Q: A loop histidine sits among helices at this site on the Stress responsive A/B Barrel Domain from Actinomycetes. How does the antibody Fv meet it?

Target: MHHHVIVFRWKPEADPEAIRKLADGLRDLAASLPGVVSYACGTDLGMRTGNDDFGISAVFESADALQTYLDHPTHRGLVSTYASLLLADKHGLQFAEENS

Starting Fv, numbered sequentially along each chain: VH: DVQLQESGPSLVKPSQTLSLTCSVTGDSITSGSLSWIRKFPGNRLEYMGYVLHDILINYNPSLKSRISITRDTSKNQYYLDLNSVTTEDTATYYCANQFLQYWGQGTLVTVSA VL: DIVLTQSPATLSVTPGNSVSLSCRASQSVSNFLHWYQQKSHESPRLLIKYASHRNSGIPSRFRGRGRGTRFRLSINSVETEDFGMYFCQQDSEDHWTFGGGTKLEIK

The predicted pose of the binder on its target:
Amino acid sequence: MHHHVIVFRWKPEADPEAIRKLADGLRDLAASLPGVVSYACGTDLGMRTGNDDFGISAVFESADALQTYLDHPTHRGLVSTYASLLLADKHGLQFAEENS
Amino acid sequence: DVQLQESGPSLVKPSQTLSLTCSVTGDSITSGSLSWIRKFPGNRLEYMGYVLHDILINYNPSLKSRISITRDTSKNQYYLDLNSVTTEDTATYYCANQFLQYWGQGTLVTVSA
Amino acid sequence: DIVLTQSPATLSVTPGNSVSLSCRASQSVSNFLHWYQQKSHESPRLLIKYASHRNSGIPSRFRGRGRGTRFRLSINSVETEDFGMYFCQQDSEDHWTFGGGTKLEIK
Repeated sequence: MHHHVIVFRWKPEADPEAIRKLADGLRDLAASLPGVVSYACGTDLGMRTGNDDFGISAVFESADALQTYLDHPTHRGLVSTYASLLLADKHGLQFAEENS
Repeated sequence: DVQLQESGPSLVKPSQTLSLTCSVTGDSITSGSLSWIRKFPGNRLEYMGYVLHDILINYNPSLKSRISITRDTSKNQYYLDLNSVTTEDTATYYCANQFLQYWGQGTLVTVSA
Repeated sequence: DIVLTQSPATLSVTPGNSVSLSCRASQSVSNFLHWYQQKSHESPRLLIKYASHRNSGIPSRFRGRGRGTRFRLSINSVETEDFGMYFCQQDSEDHWTFGGGTKLEIK
């Protein structure tokens, strides 16, 4: 199992409708791809001060499935279009489960 | 279930604008996407372009000067306009989802004097 | 533009036999290569996505292989409902293109 974890911090002026469109675009892409075990994204719950604003938590069957998602032209188009509009900051990592 | 249906005129004269509608049922298009594809006589397929929401639009470079893909979320419809048509634009026109998994039935448009 | 060249243009086969269809890309498309079937008077149907993954509901006799510039679609034990046109399509770049197609017909 290969994990993809991303957190975003939005610009103060980030439009909530644009955020929703980005999230829906990413979900639709993931639903079209082979080897996606789970894909979840959403707004931070506000349970702790200092948290970022939005998270993506996804699981892929293999490194190849994860790379297909990361390299997908639609993923690239969504990121390039929405990053300049919405993002103040982004952090992320991908990791493999032990025994995967 | 999401269904796609093309509609519009079956005959268009040269130099006019070809205008087609893709009606979507079974889901809202507010966050959605759509592609237009055409099939020429002789079985050649050509990707025309897509729209993702109202922000990301991607047109086939060979059509970029004459094509417009738009939408009306209140009617749950997408639109294709192709300006200045010639007989070479005679084709069956399809709408499909962004990843070409679901296609409409297609509509034949003949461009003839 | 990325040109996809399909061969052969026409392939005649007796039902029960197996066939392989080729698609060659003018430059690497990685695994962003998809296969469609289109029968007379029908819309295209997605068979194989991302070079090798059968779409939901596609019979296991359809198999895709390849990466980069060379791809194949195999149909083991062709059935009568398999006759029609087959197209490859790439979406590795913003401008998506289709191959010219292979017609699969009864021998």

A: Light F32 and Y50 touch that histidine, target H72, while heavy-chain loops cover the helices. All structures and binding changes here are computed predictions, not observations.

Q: Heavy I55, in CDR-H2, rests against target Y82. What does I55L do?

A: It ranks higher and becomes the current lead. Leucine also touches Y82, so its different branching may simply fit better.

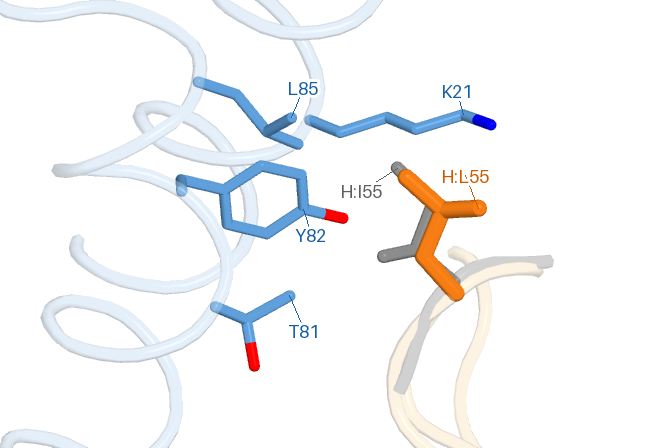
Heavy I55L, old side chain gray and new orange, with target K21, T81, Y82 and L85 in blue. Here and below, any dashes link polar atoms that lie close in one sampled model; the discussion ignores those that don't recur across predictions.

Q: Light N31, in CDR-L1, hydrogen-bonds to target T68. What about N31Y?

A: It scores far below the current lead. Tyrosine leans on T68 without the hydrogen bond, suggesting that a small polar residue suits this spot.

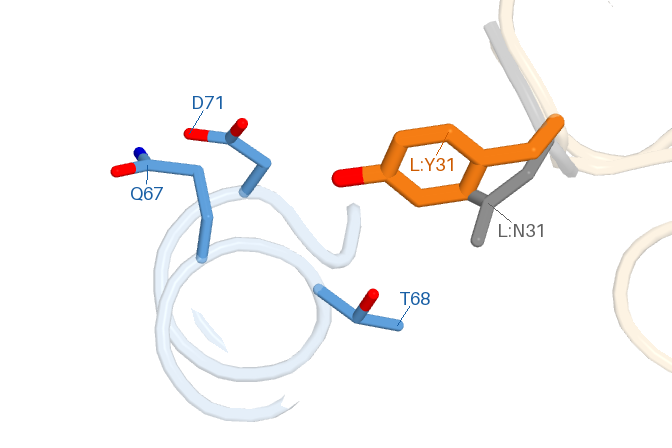
Light N31Y with target Q67, T68 and D71.

Q: And light D91S, where the CDR-L3 aspartate grazes target H72 and P73?

A: It is predicted to be tolerated, without gain, and is not kept. Serine only brushes P73, so little seems at stake.

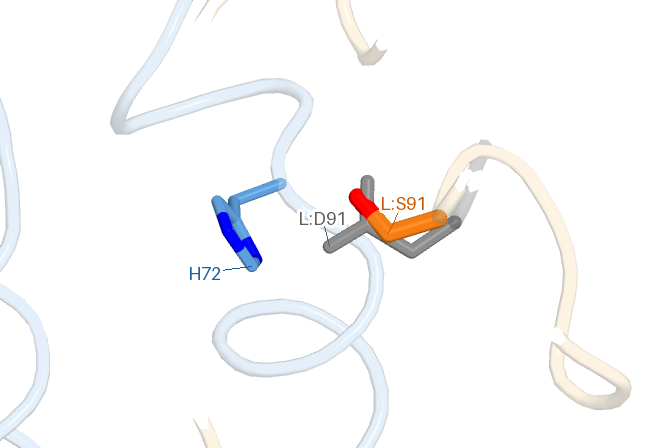
Light D91S beside target H72.

Q: Heavy F99, in CDR-H3, lies against target L29 and S32. How does F99R fare?

A: The variant is far less likely to bind, by the model, and cannot be placed reliably. A charge probably sits poorly against nonpolar L29.

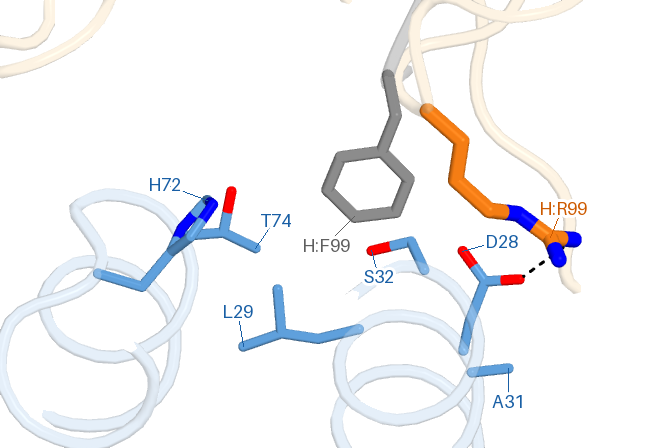
Heavy F99R with target D28, L29, S32 and T74.

Q: In that loop, heavy Q98 hydrogen-bonds to target T74, and heavy Q101 has no stable partner. What of Q98Y+Q101E?

A: The pair is predicted to be advantageous and joins the current lead. Tyrosine keeps the bond and adds packing on T74, while glutamate skims target S32. Heavy H53 shifts from target K21 to D24 and D28, and heavy L55 picks up K21. The added packing may help, but neither mutation can be credited alone.

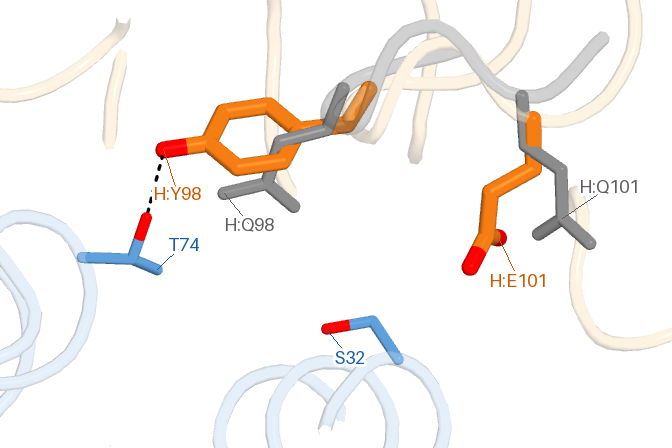
Heavy Q98Y+Q101E with target S32 and T74.

Q: Heavy I29, in CDR-H1, makes no lasting target contact. Does I29R matter?

A: It ranks about level, so isoleucine stays. Arginine scarcely reaches target D28, apparently too little for a useful charge pair.

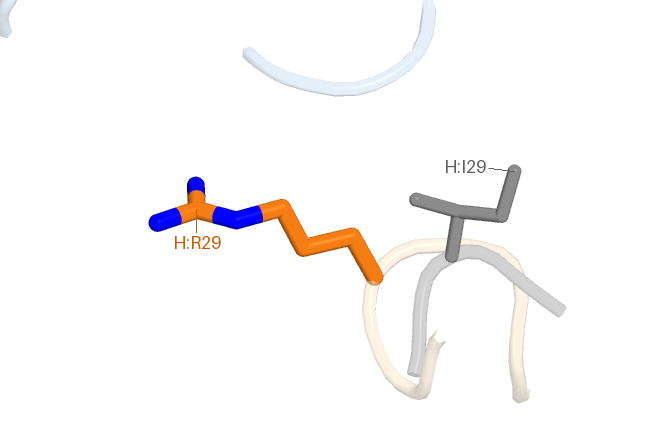
Heavy I29R, with no target residue near enough to draw.

Q: Heavy D54 forms a salt bridge with target K21, and light D91 grazes target H72 and P73. What about heavy D54A + light D91L?

A: That variant ranks lower. Alanine hardly meets K21, leucine remains marginal, and heavy L55 and L56 lose some packing. The missing salt bridge is a plausible cause, though neither mutation is tested alone.

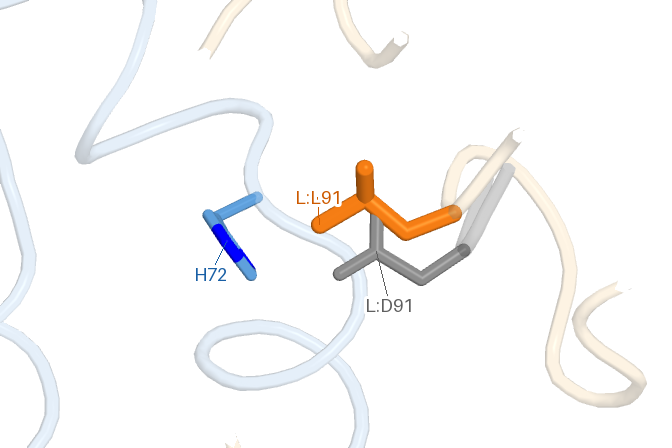
Light D91L beside target H72.

Q: Heavy L55 now nestles among target K21, L22, L78 and Y82. What happens with L55F?

A: It is predicted to be severely damaging. The ring touches target T81 and Y82 only, and neighboring heavy L56 loses its packing. Phenylalanine is probably too bulky to sit where leucine does.

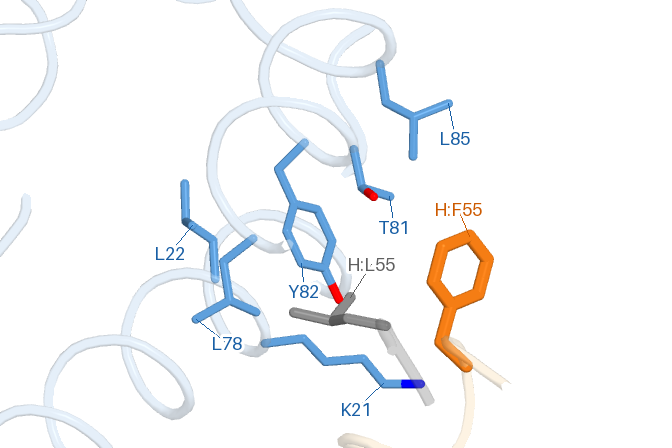
Heavy L55F with target K21, L22, L78, T81 and Y82.

Q: Light Y50, in CDR-L2, contacts target L33, P34 and H72, hydrogen-bonding to the histidine. How does Y50E do?

A: It ranks far lower, with no dependable bound arrangement. Glutamate presumably cannot replace a ring against leucine and proline.

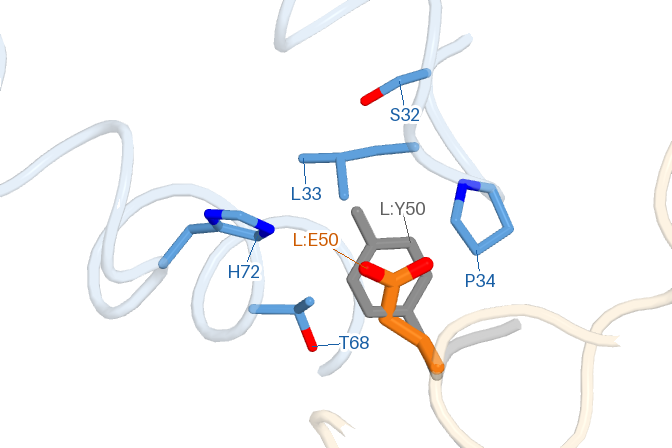
Light Y50E with target L33, P34 and H72.

Q: And light Y50K, putting a positive charge at those same contacts?

A: It scores far below the current lead, and its placement is uncertain too. Since both charges fare badly, losing tyrosine likely matters more than the sign.

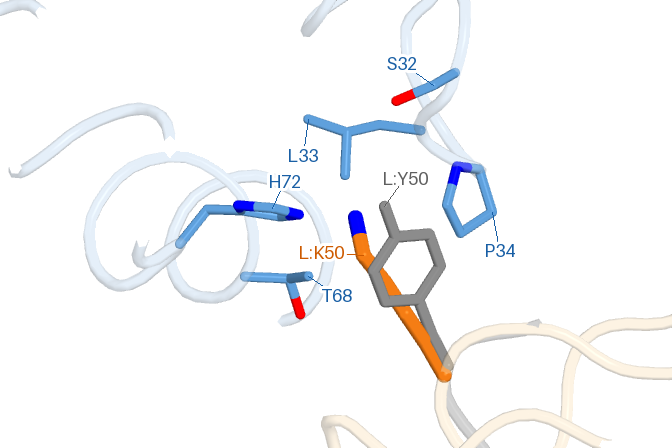
Light Y50K laid onto the earlier design's pose, with target L33, P34 and H72.

Q: Heavy H53, in CDR-H2, touches target D24 and hydrogen-bonds to D28. What does H53S do?

A: Binding becomes less likely, by the model. Serine bonds to the backbone of target G25 instead, and heavy L55 and L56 shed some packing. It may be too short to span the aspartates.

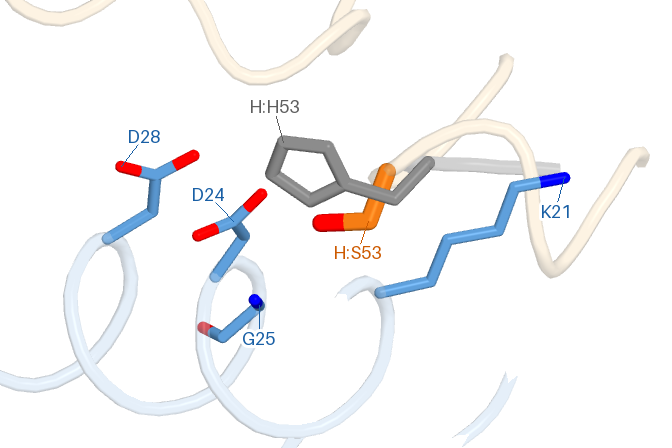
Heavy H53S with target K21, D24, G25 and D28.

Q: Nearby, heavy L56 covers target T74, G77 and L78. What about L56A?

A: The variant ranks far lower. Alanine has no stable contact, heavy H53 loses both target aspartates, and heavy L55 loses target L78. Leucine seems to brace the whole loop against the target.

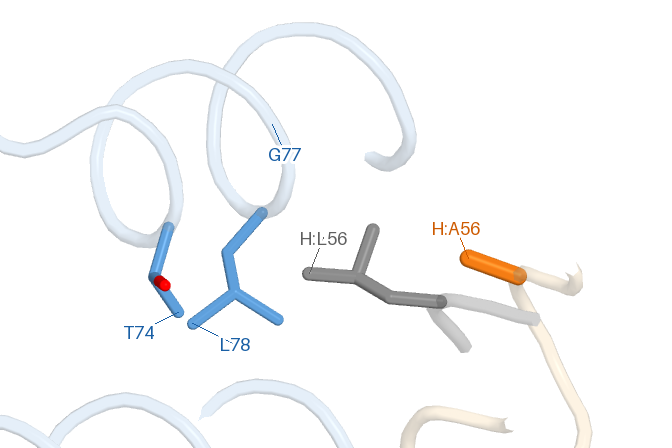
Heavy L56A with target T74, G77 and L78.

Q: Light H53, in CDR-L2, rests on target P34. How does H53T fare?

A: It is predicted to be damaging. Threonine still meets P34, but light R67, in the framework, loses its salt bridge to target D64, perhaps through a shift of the light chain.

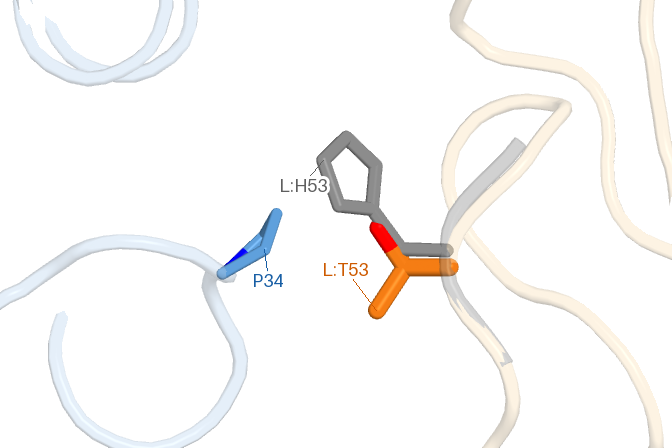
Light H53T beside target P34.

Q: What if heavy L56D replaces the leucine lying on target T74, G77 and L78?

A: It scores far below the current lead. Aspartate holds no steady contact, probably because this uncharged patch offers nothing to repay stripping water from a carboxylate.

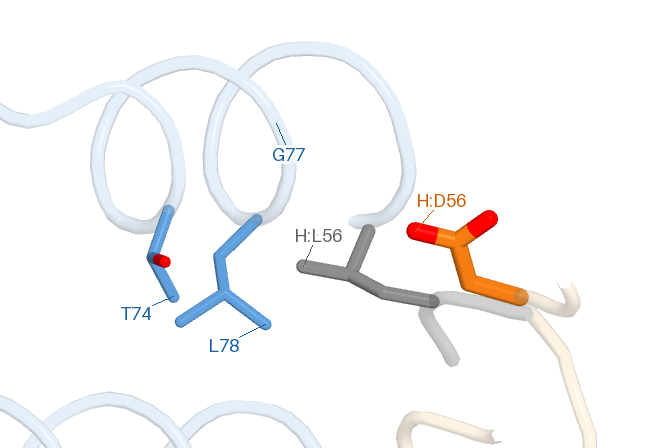
Heavy L56D with target T74, G77 and L78.

Q: And light Y50H, swapping the ring against target L33, P34 and H72?

A: By the model, it is much less likely to bind. Only the P34 contact survives, suggesting that tyrosine's reach and hydroxyl matter beyond its being aromatic.

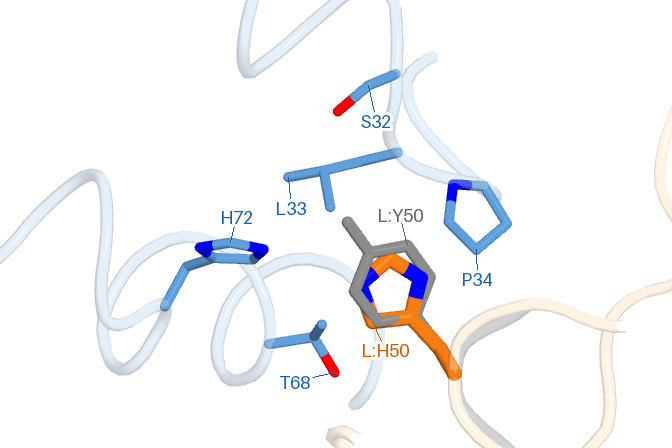
Light Y50H with target L33, P34 and H72.

Q: Heavy S33, in CDR-H1, has no consistent target partner. What does S33Q do?

A: It scores above the current lead and replaces it. Glutamine hydrogen-bonds to target D28, its extra length likely closing a gap that serine cannot.

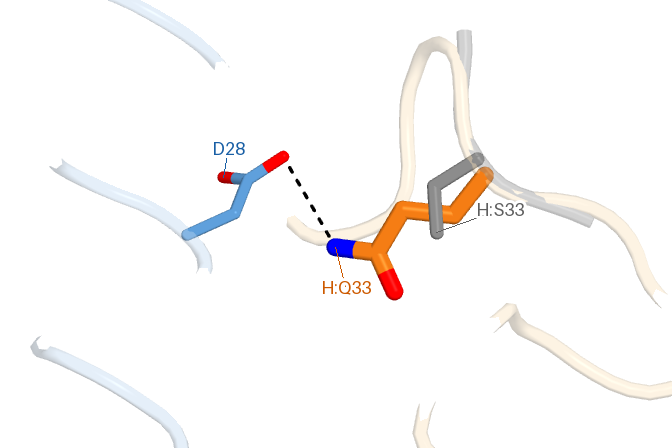
Heavy S33Q beside target D28.

Q: Heavy F99 now touches target D28, L29 and S32, and light H53 touches target P34. What of heavy F99Y + light H53Y?

A: Together they rank lower. Both tyrosines keep those partners, but heavy L52 loses target L78 and heavy L55 loses target L22. The added bulk may disturb the fit, though either mutation could be responsible.

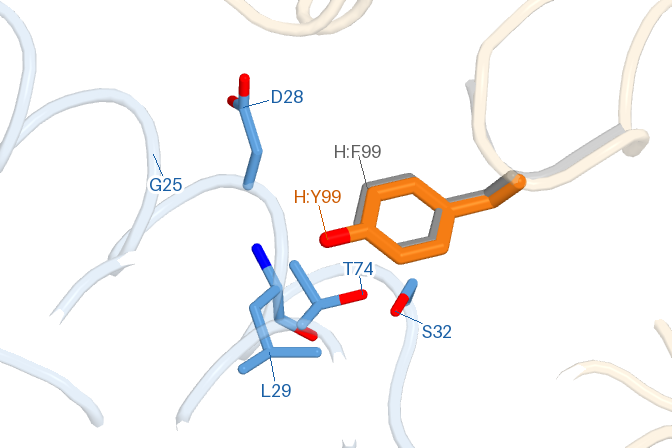
Heavy F99Y with target G25, D28, L29, S32 and T74.

Q: Light F32, in CDR-L1, lies on target D71, H72 and P73. How about F32Y?

A: The ranking is essentially unchanged, so phenylalanine stays. Tyrosine still packs against H72 and P73 and adds hydrogen bonds to the target backbone at T68, D71 and H72. The contacts do not explain why no gain follows.

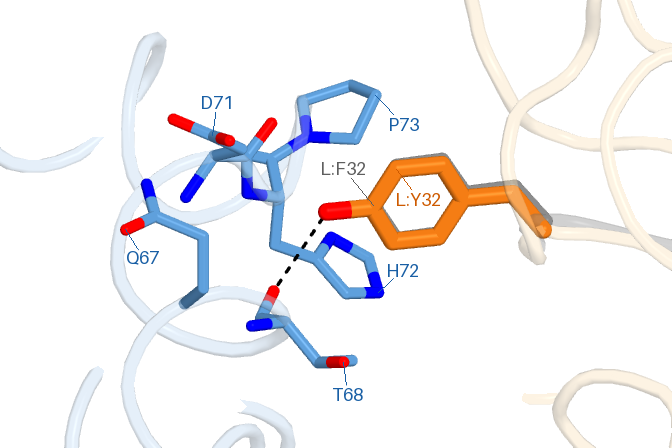
Light F32Y with target T68, D71, H72 and P73.

Q: Which design comes out best overall?

A: The one carrying heavy S33Q+I55L+Q98Y+Q101E, with the light chain unchanged. It ranks far higher than the start, and its interface is confidently predicted.

Final Fv: VH: DVQLQESGPSLVKPSQTLSLTCSVTGDSITSGQLSWIRKFPGNRLEYMGYVLHDLLINYNPSLKSRISITRDTSKNQYYLDLNSVTTEDTATYYCANYFLEYWGQGTLVTVSA VL: DIVLTQSPATLSVTPGNSVSLSCRASQSVSNFLHWYQQKSHESPRLLIKYASHRNSGIPSRFRGRGRGTRFRLSINSVETEDFGMYFCQQDSEDHWTFGGGTKLEIK

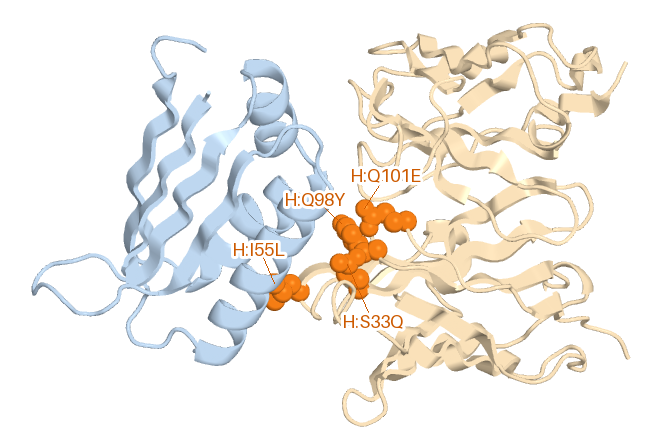
The whole final complex, target pale blue and binder pale orange, with side chains that differ from the start as orange spheres.

Q: What does this target want from a binder?

A: The predictions favor leucines at heavy 55 and 56 against the target helix bearing L78, phenylalanine at heavy 99 against target L29, and tyrosine at light 50 across target L33, P34 and H72. Around these they favor polar partners of suitable length: heavy Q33 and H53 for target D28, light N31 for target T68, and probably heavy D54 for target K21. They also prefer histidine at light 53, and heavy Y98 with E101 as a pair.

They argue against charges at heavy 56, heavy 99 or light 50, smaller side chains at heavy 53, heavy 56, light 50 or light 53, and bulky rings at heavy 55 or light 31.